# Shaping a minibinder against a DUF2132 protein

The target is a DUF2132 domain-containing protein, or possibly one domain of it: MSSIQPNNPLHGKTLEMILTELVNRFGWEELGYQIRINCFISNPSIKSSLTFLRKTPWARQKVEELYIKKIKA

The starting binder is an 82-residue miniprotein: QLSKAALEESRRKGLELFPTFSFKQQVLFGEALEEVVPGAGLGPESFDLATMKEVAKALKKYEGDDKAIKKAIRKIIRKALQ

The predicted pose of the binder on its target:
Amino acid sequence: MSSIQPNNPLHGKTLEMILTELVNRFGWEELGYQIRINCFISNPSIKSSLTFLRKTPWARQKVEELYIKKIKA
Amino acid sequence: QLSKAALEESRRKGLELFPTFSFKQQVLFGEALEEVVPGAGLGPESFDLATMKEVAKALKKYEGDDKAIKKAIRKIIRKALQ
Repeated sequence: MSSIQPNNPLHGKTLEMILTELVNRFGWEELGYQIRINCFISNPSIKSSLTFLRKTPWARQKVEELYIKKIKA
Repeated sequence: QLSKAALEESRRKGLELFPTFSFKQQVLFGEALEEVVPGAGLGPESFDLATMKEVAKALKKYEGDDKAIKKAIRKIIRKALQ
């Protein structure tokens, strides 16, 4: 049995990179459906969403979890 | 008492309310939540419709006063997590 755990799956990824990959993969409409926050639904943009996510740890965590589940899984 | 499915539906309806909050209102909610339960990974989906309606009322009542809004929301969150 291996005692080595995988490194942090977000290693080397900034929040901007994570969000950009999610938007490219799913589009804003699907992203806003998955994570029900205003900045993904009303006039979405990378800039406004990064501002919100940097201020809102629970939302950042949801975005990071979605990335791991859908992109890195 | 409410079934598991009824509780999940109440939380889903509460979560449908959250996107109607402005950007700033959602930030204030998140800040208040982090102050009460730092690092818990909870979000608006963790609270039922009744709780989220109380949050909406506090946002209206104290509009323009961010400190009062966060204080009220912290009280609502603490009550909901009892």

The site runs from the target's R36, N38 and C39, past F52, to P57, W58 and K62. The binder meets it with its first two helices and nearby loops. Every structure and binding effect here comes from a prediction model, with no laboratory test behind it. Each step makes replacements in the template, the best design so far, and is compared with it.

## The helices and their aromatic contacts

What do F18→N, F23→L and E34→Q do together? The binder's F18 rests on the target's W58, F23 on its C39, T51 and F52, and E34 on its P57. Predicted affinity falls, and the model cannot place the binder reliably. Losing aromatic surface may matter, but no single replacement can be blamed.

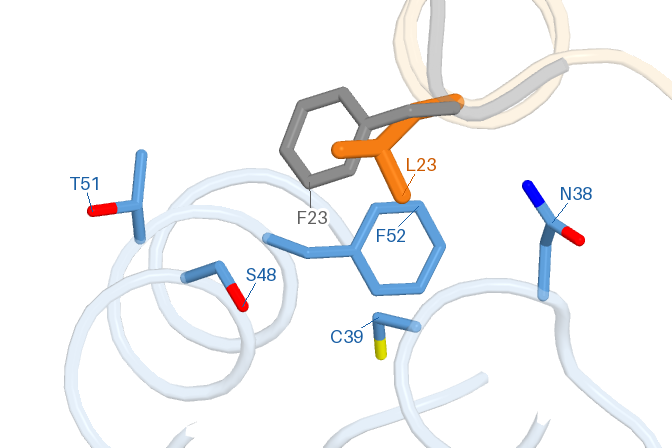
F23→L near the target's N38, C39 and F52, with the old side chain gray, the new one orange and target residues blue. Each close-up shows one of several predicted models, with close polar atoms joined by dashes; a bond that most other predictions lack is treated as absent in the text.

How about F18→Y with Q26→S? F18 leans on the target's W58, while Q26 lies against the target's I37, N38 and F52 and hydrogen-bonds to the N38 backbone. This is expected to be a much weaker binder, with no dependable pose. Tyrosine keeps the ring, so the likelier problem is that serine is too short to do glutamine's job.

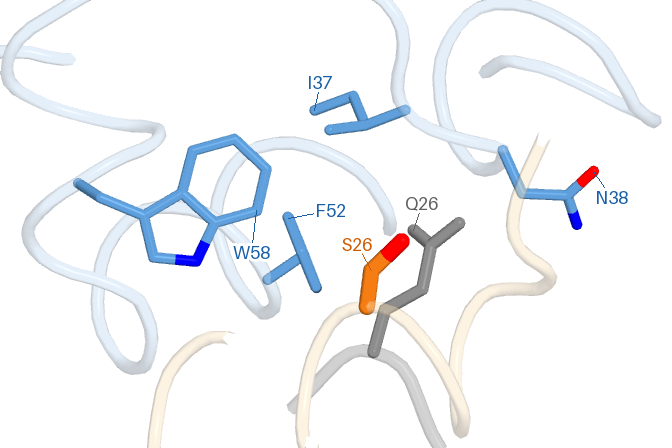
Q26→S beside the target's I37, N38, F52 and W58.

What follows from F23→H, Q26→M and L42→I? F23 and Q26 share the target's F52, Q26 bonds to its N38 backbone, and loop residue L42 only grazes its W58. The modelled interface deteriorates sharply, leaving the binder's position uncertain. Methionine has the length of glutamine but lacks its hydrogen-bonding amide, which could be part of the cost.

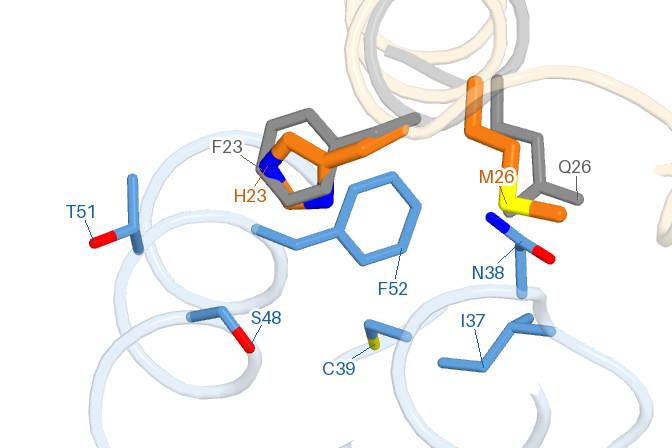
F23→H and Q26→M among the target's I37, N38, C39 and F52.

And if F23→H is paired with E34→D? These helix 2 residues touch the target's C39, T51 and F52 patch and its P57, respectively. The pair is computed to be unfavorable and yields no trustworthy pose. A smaller ring and a shorter acid might each give up packing.

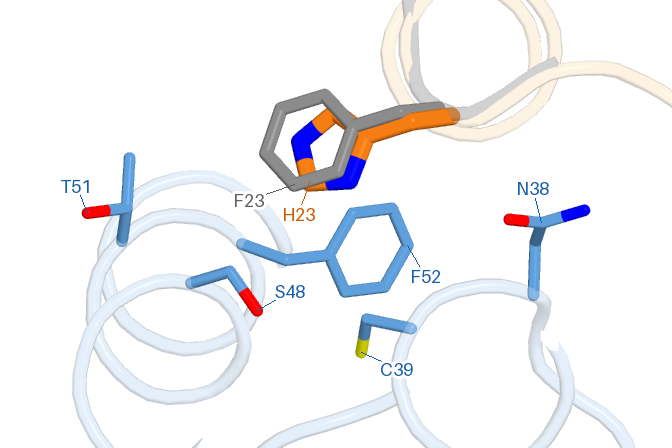
F23→H with the target's N38, C39, T51 and F52.

Does F29→R matter, given that this helix 2 phenylalanine makes no consistent contact with the target? The design is less likely to bind, by the model, and has no settled pose. Interface contacts do not explain this; perhaps the ring supports the binder's own fold.

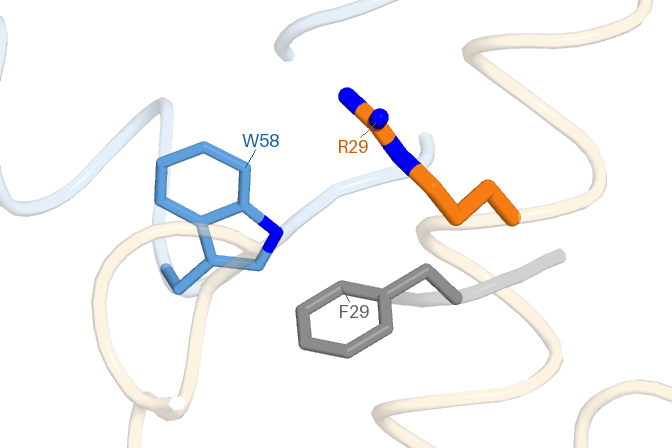
F29→R, shown with the target's W58.

## The loop and the helix 2 surface

What happens with L42→V and E45→M? In the binder's loop, L42 brushes the target's W58 and E45 forms a salt bridge with its K62. Predicted affinity falls steeply, and no reliable complex emerges. Neutral methionine cannot pair with lysine's charge, a plausible cause, though the valine may contribute.

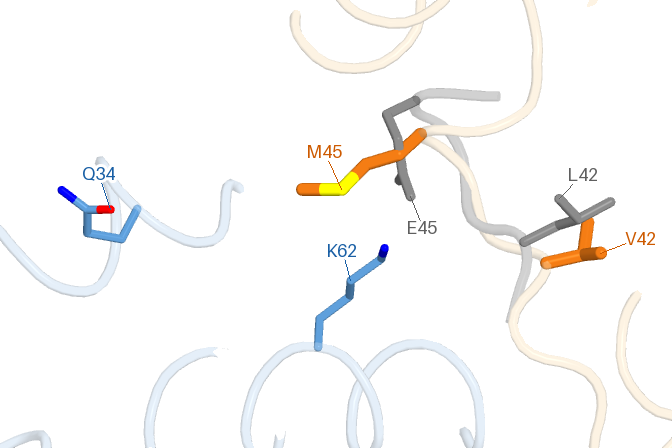
E45→M and L42→V, with the target's Q34 and K62.

How does the binder take F23→Y and P44→F? F23 covers the target's C39, T51 and F52, and the loop's P44 sits against its W58. The result is expected to be a far weaker binder, with an uncertain placement. Both side chains grow, and removing proline may also loosen the loop.

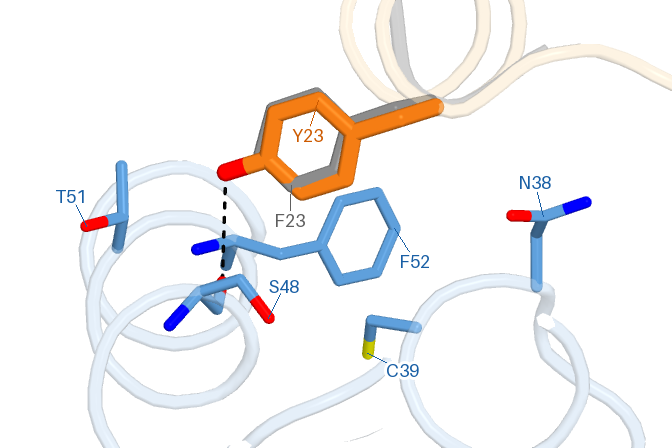
F23→Y near the target's C39, T51 and F52.

What about E31→I and E34→R on helix 2? E31 has no lasting target contact, while E34 lies on the target's P57. The combination is computed to be strongly unfavorable, and the pose is unresolved. Trading two acids for a hydrophobe and a base makes the binder more positive, which may sit badly near the target's K55.

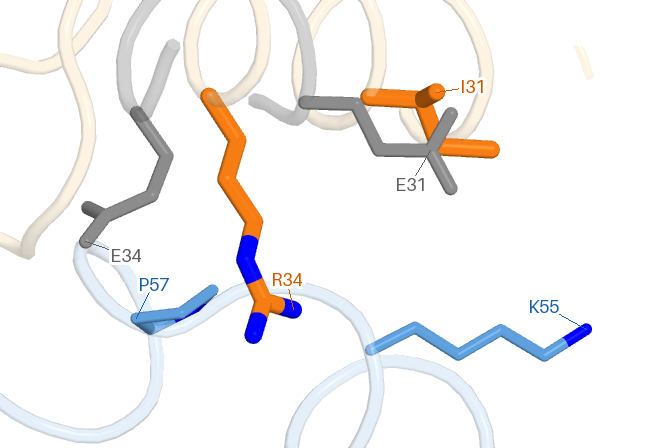
E34→R and E31→I, with the target's K55 and P57.

Where do F18→A, F23→G and V27→R lead? F18 meets the target's W58, F23 its C39, T51 and F52, and V27 its F52 and K55. The modelled interface deteriorates badly, with no credible pose. Two rings vanish, glycine can destabilize a helix, and arginine brings positive charge toward the target's lysine; any of these could be responsible.

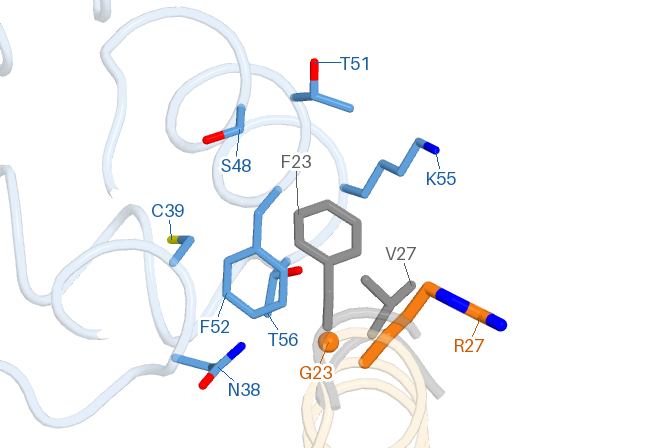
F23→G and V27→R, with the target's C39, F52, K55 and T56.

What does G43→V do alone, at a loop position that only skims the target's W58? The design is much less likely to bind, by the model, which cannot settle on a placement. So light a contact explains little. The loop may need a backbone shape that glycine allows and branched valine resists.

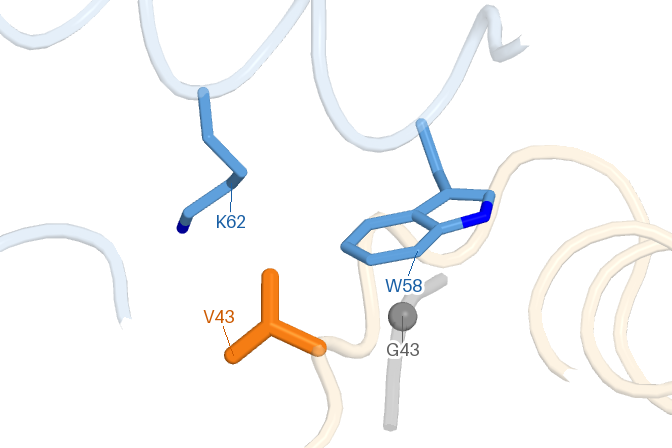
G43→V, with the target's W58 and K62.

## Around the target's R36 and N38

What comes of P19→A with F23→D? P19, in helix 1, touches the target's R36 and I41, and F23 lies on its C39, T51 and F52. Predicted affinity rises greatly, and this design becomes the template.

D23 still packs against the target's C39 and F52, and now hydrogen-bonds to N38 and the C39 backbone. A19 keeps only the contact with the target's R36. Elsewhere, the binder's E16 gains a salt bridge to that arginine, while its F21 loses a backbone hydrogen bond to the target's N38. A short carboxylate seems to suit these polar groups, and alanine may relax helix 1, but the two effects cannot be separated.

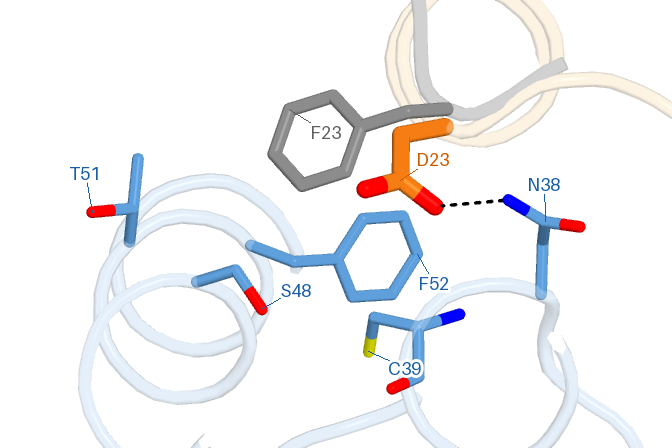
F23→D beside the target's N38, C39 and F52.

How does this template respond to L15→P and E45→R? L15 rests on the target's R36, and E45 pairs with its K62. The outcome is computed to be highly unfavorable. P15 still touches the arginine, but R45 loses the salt bridge and only brushes the target's Y33, Q34 and R36. Charge reversal probably hurts, and proline may distort helix 1.

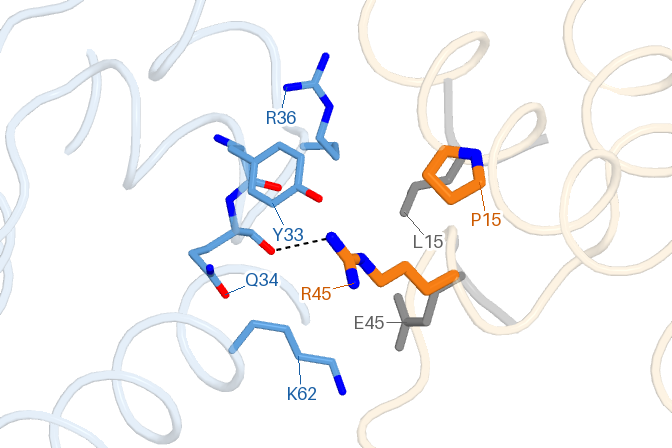
E45→R and L15→P, with the target's Y33, Q34, R36 and K62.

What is the effect of E16→D, F18→H and L33→Y? E16 bridges to the target's R36, F18 lies on its W58, and helix 2 residue L33 has no regular partner there. This is expected to be a much weaker binder. Yet D16 keeps the bridge, H18 keeps the packing and Y33 stays out of the interface, so the contacts leave the drop unexplained.

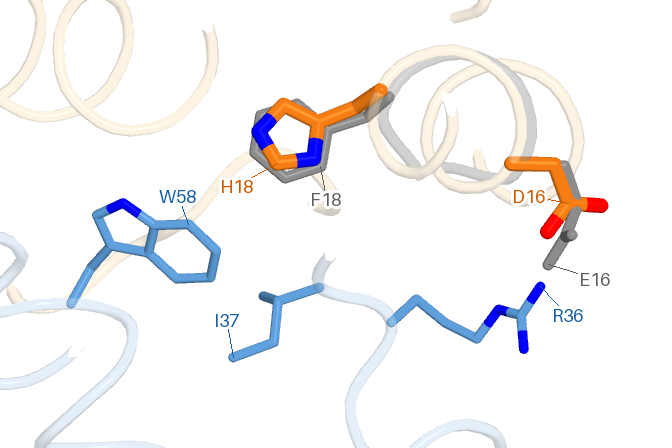
F18→H and E16→D, with the target's R36, I37 and W58.

What about D23→E alongside L42→F? D23 hydrogen-bonds to the target's N38 and C39 and packs on its C39 and F52, while L42 grazes its W58. Predicted affinity falls a long way. E23 retains only the contact with the target's F52, and F42 remains marginal, although the binder's F21 regains its backbone bond to the target's N38. An extra methylene likely carries the acid past its partners, suggesting that reach matters as well as charge.

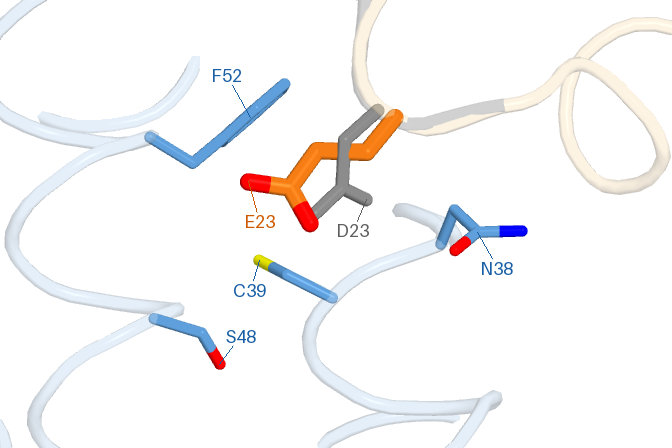
D23→E near the target's N38, C39 and F52.

## Along the target's T56 to K62

What does G41→L bring to the loop, where glycine now makes only faint contact with the target's Q61 and K62? The modelled interface improves, and the leucine is carried into the template. L41 packs against the target's P57 and Q61. As the only replacement, it earns the credit, probably by covering surface that glycine left bare.

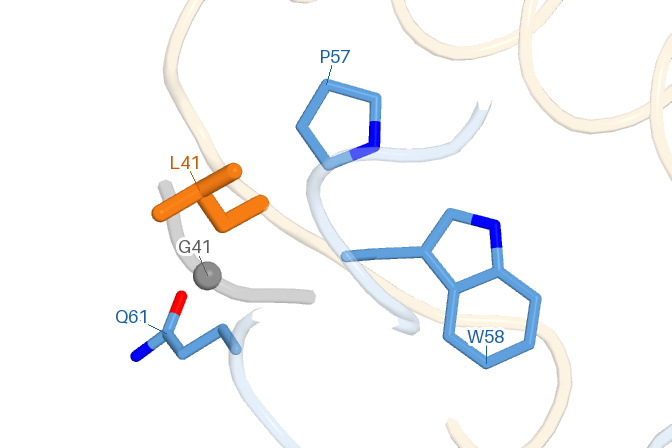
G41→L with the target's P57, W58 and Q61.

How does E45→K fare by itself, at the salt bridge to the target's K62? The design is far less likely to bind, by the model, and loses any reliable pose. Lysine facing lysine presumably turns attraction into repulsion. Together with the methionine and arginine variants, this points to a need for negative charge here.

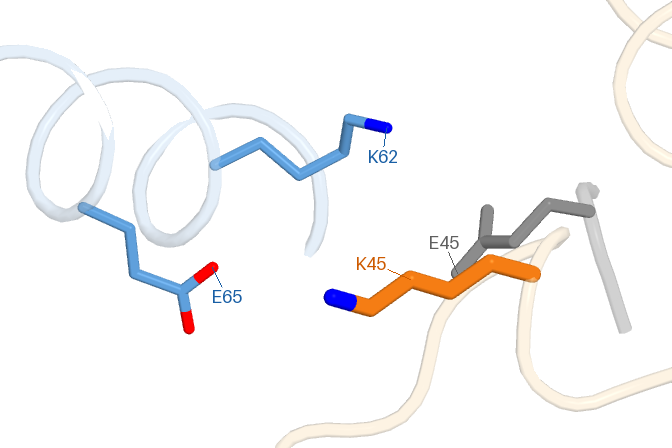
E45→K with the target's K62 and E65.

What do G30→S, S46→V and D48→P add up to? G30, in helix 2, scarcely reaches the target's W58, and loop residues S46 and D48 make no stable target contact. This is expected to be a stronger binder, and all three are kept. S30 packs on the target's T56 and hydrogen-bonds to its W58, while V46 and P48 stay clear of the interface. A small hydroxyl-bearing side chain is the most visible explanation, though the other two could help by shaping the loop.

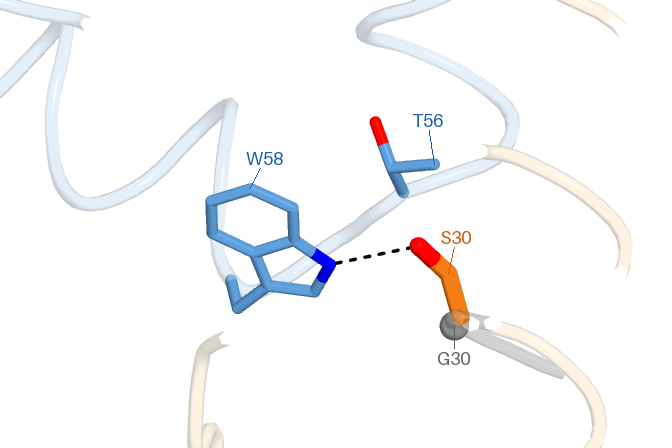
G30→S beside the target's T56 and W58.

## What the target asks of a binder

That design is the best overall, carrying P19→A, F23→D, G30→S, G41→L, S46→V and D48→P. It is predicted to be a far stronger binder than the start, with a confidently modelled interface.

Its sequence is: QLSKAALEESRRKGLELFATFSDKQQVLFSEALEEVVPGALLGPEVFPLATMKEVAKALKKYEGDDKAIKKAIRKIIRKALQ

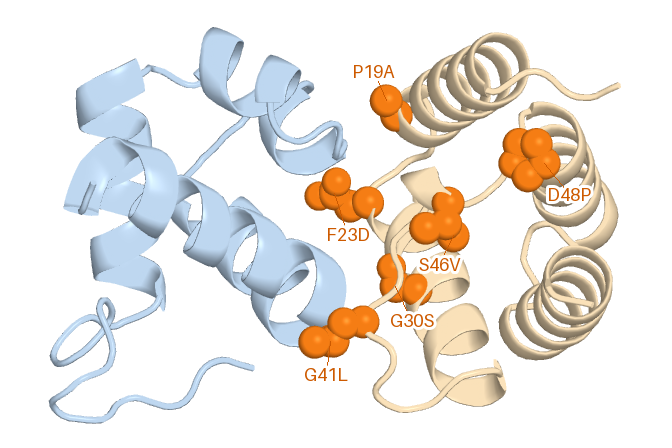
The whole final complex, with the target pale blue, the binder pale orange and side chains that differ from the start as orange spheres.

The predictions favor an acid facing each of two positive target residues: the binder's E16 opposite R36, and its E45 opposite K62. The binder's L15 and A19 also pack on that arginine. Around the target's N38, C39 and F52, they favor a short aspartate at binder position 23 and a glutamine at 26 for hydrogen bonds, with V27 adding nonpolar contact.

The target's W58 is best served in these models by the binder's aromatic F18, compact P44 and small, polar S30, while its P57 and Q61 accept a hydrophobic leucine at binder position 41. The evidence is cleanest for L41 and E45, which were tested alone; most other preferences rest on combined replacements.

The predictions argue against positive charge at binder position 45, valine in place of G43 and arginine in place of F29. More tentatively, they advise against lengthening D23, removing the amide of Q26 or putting proline at position 15.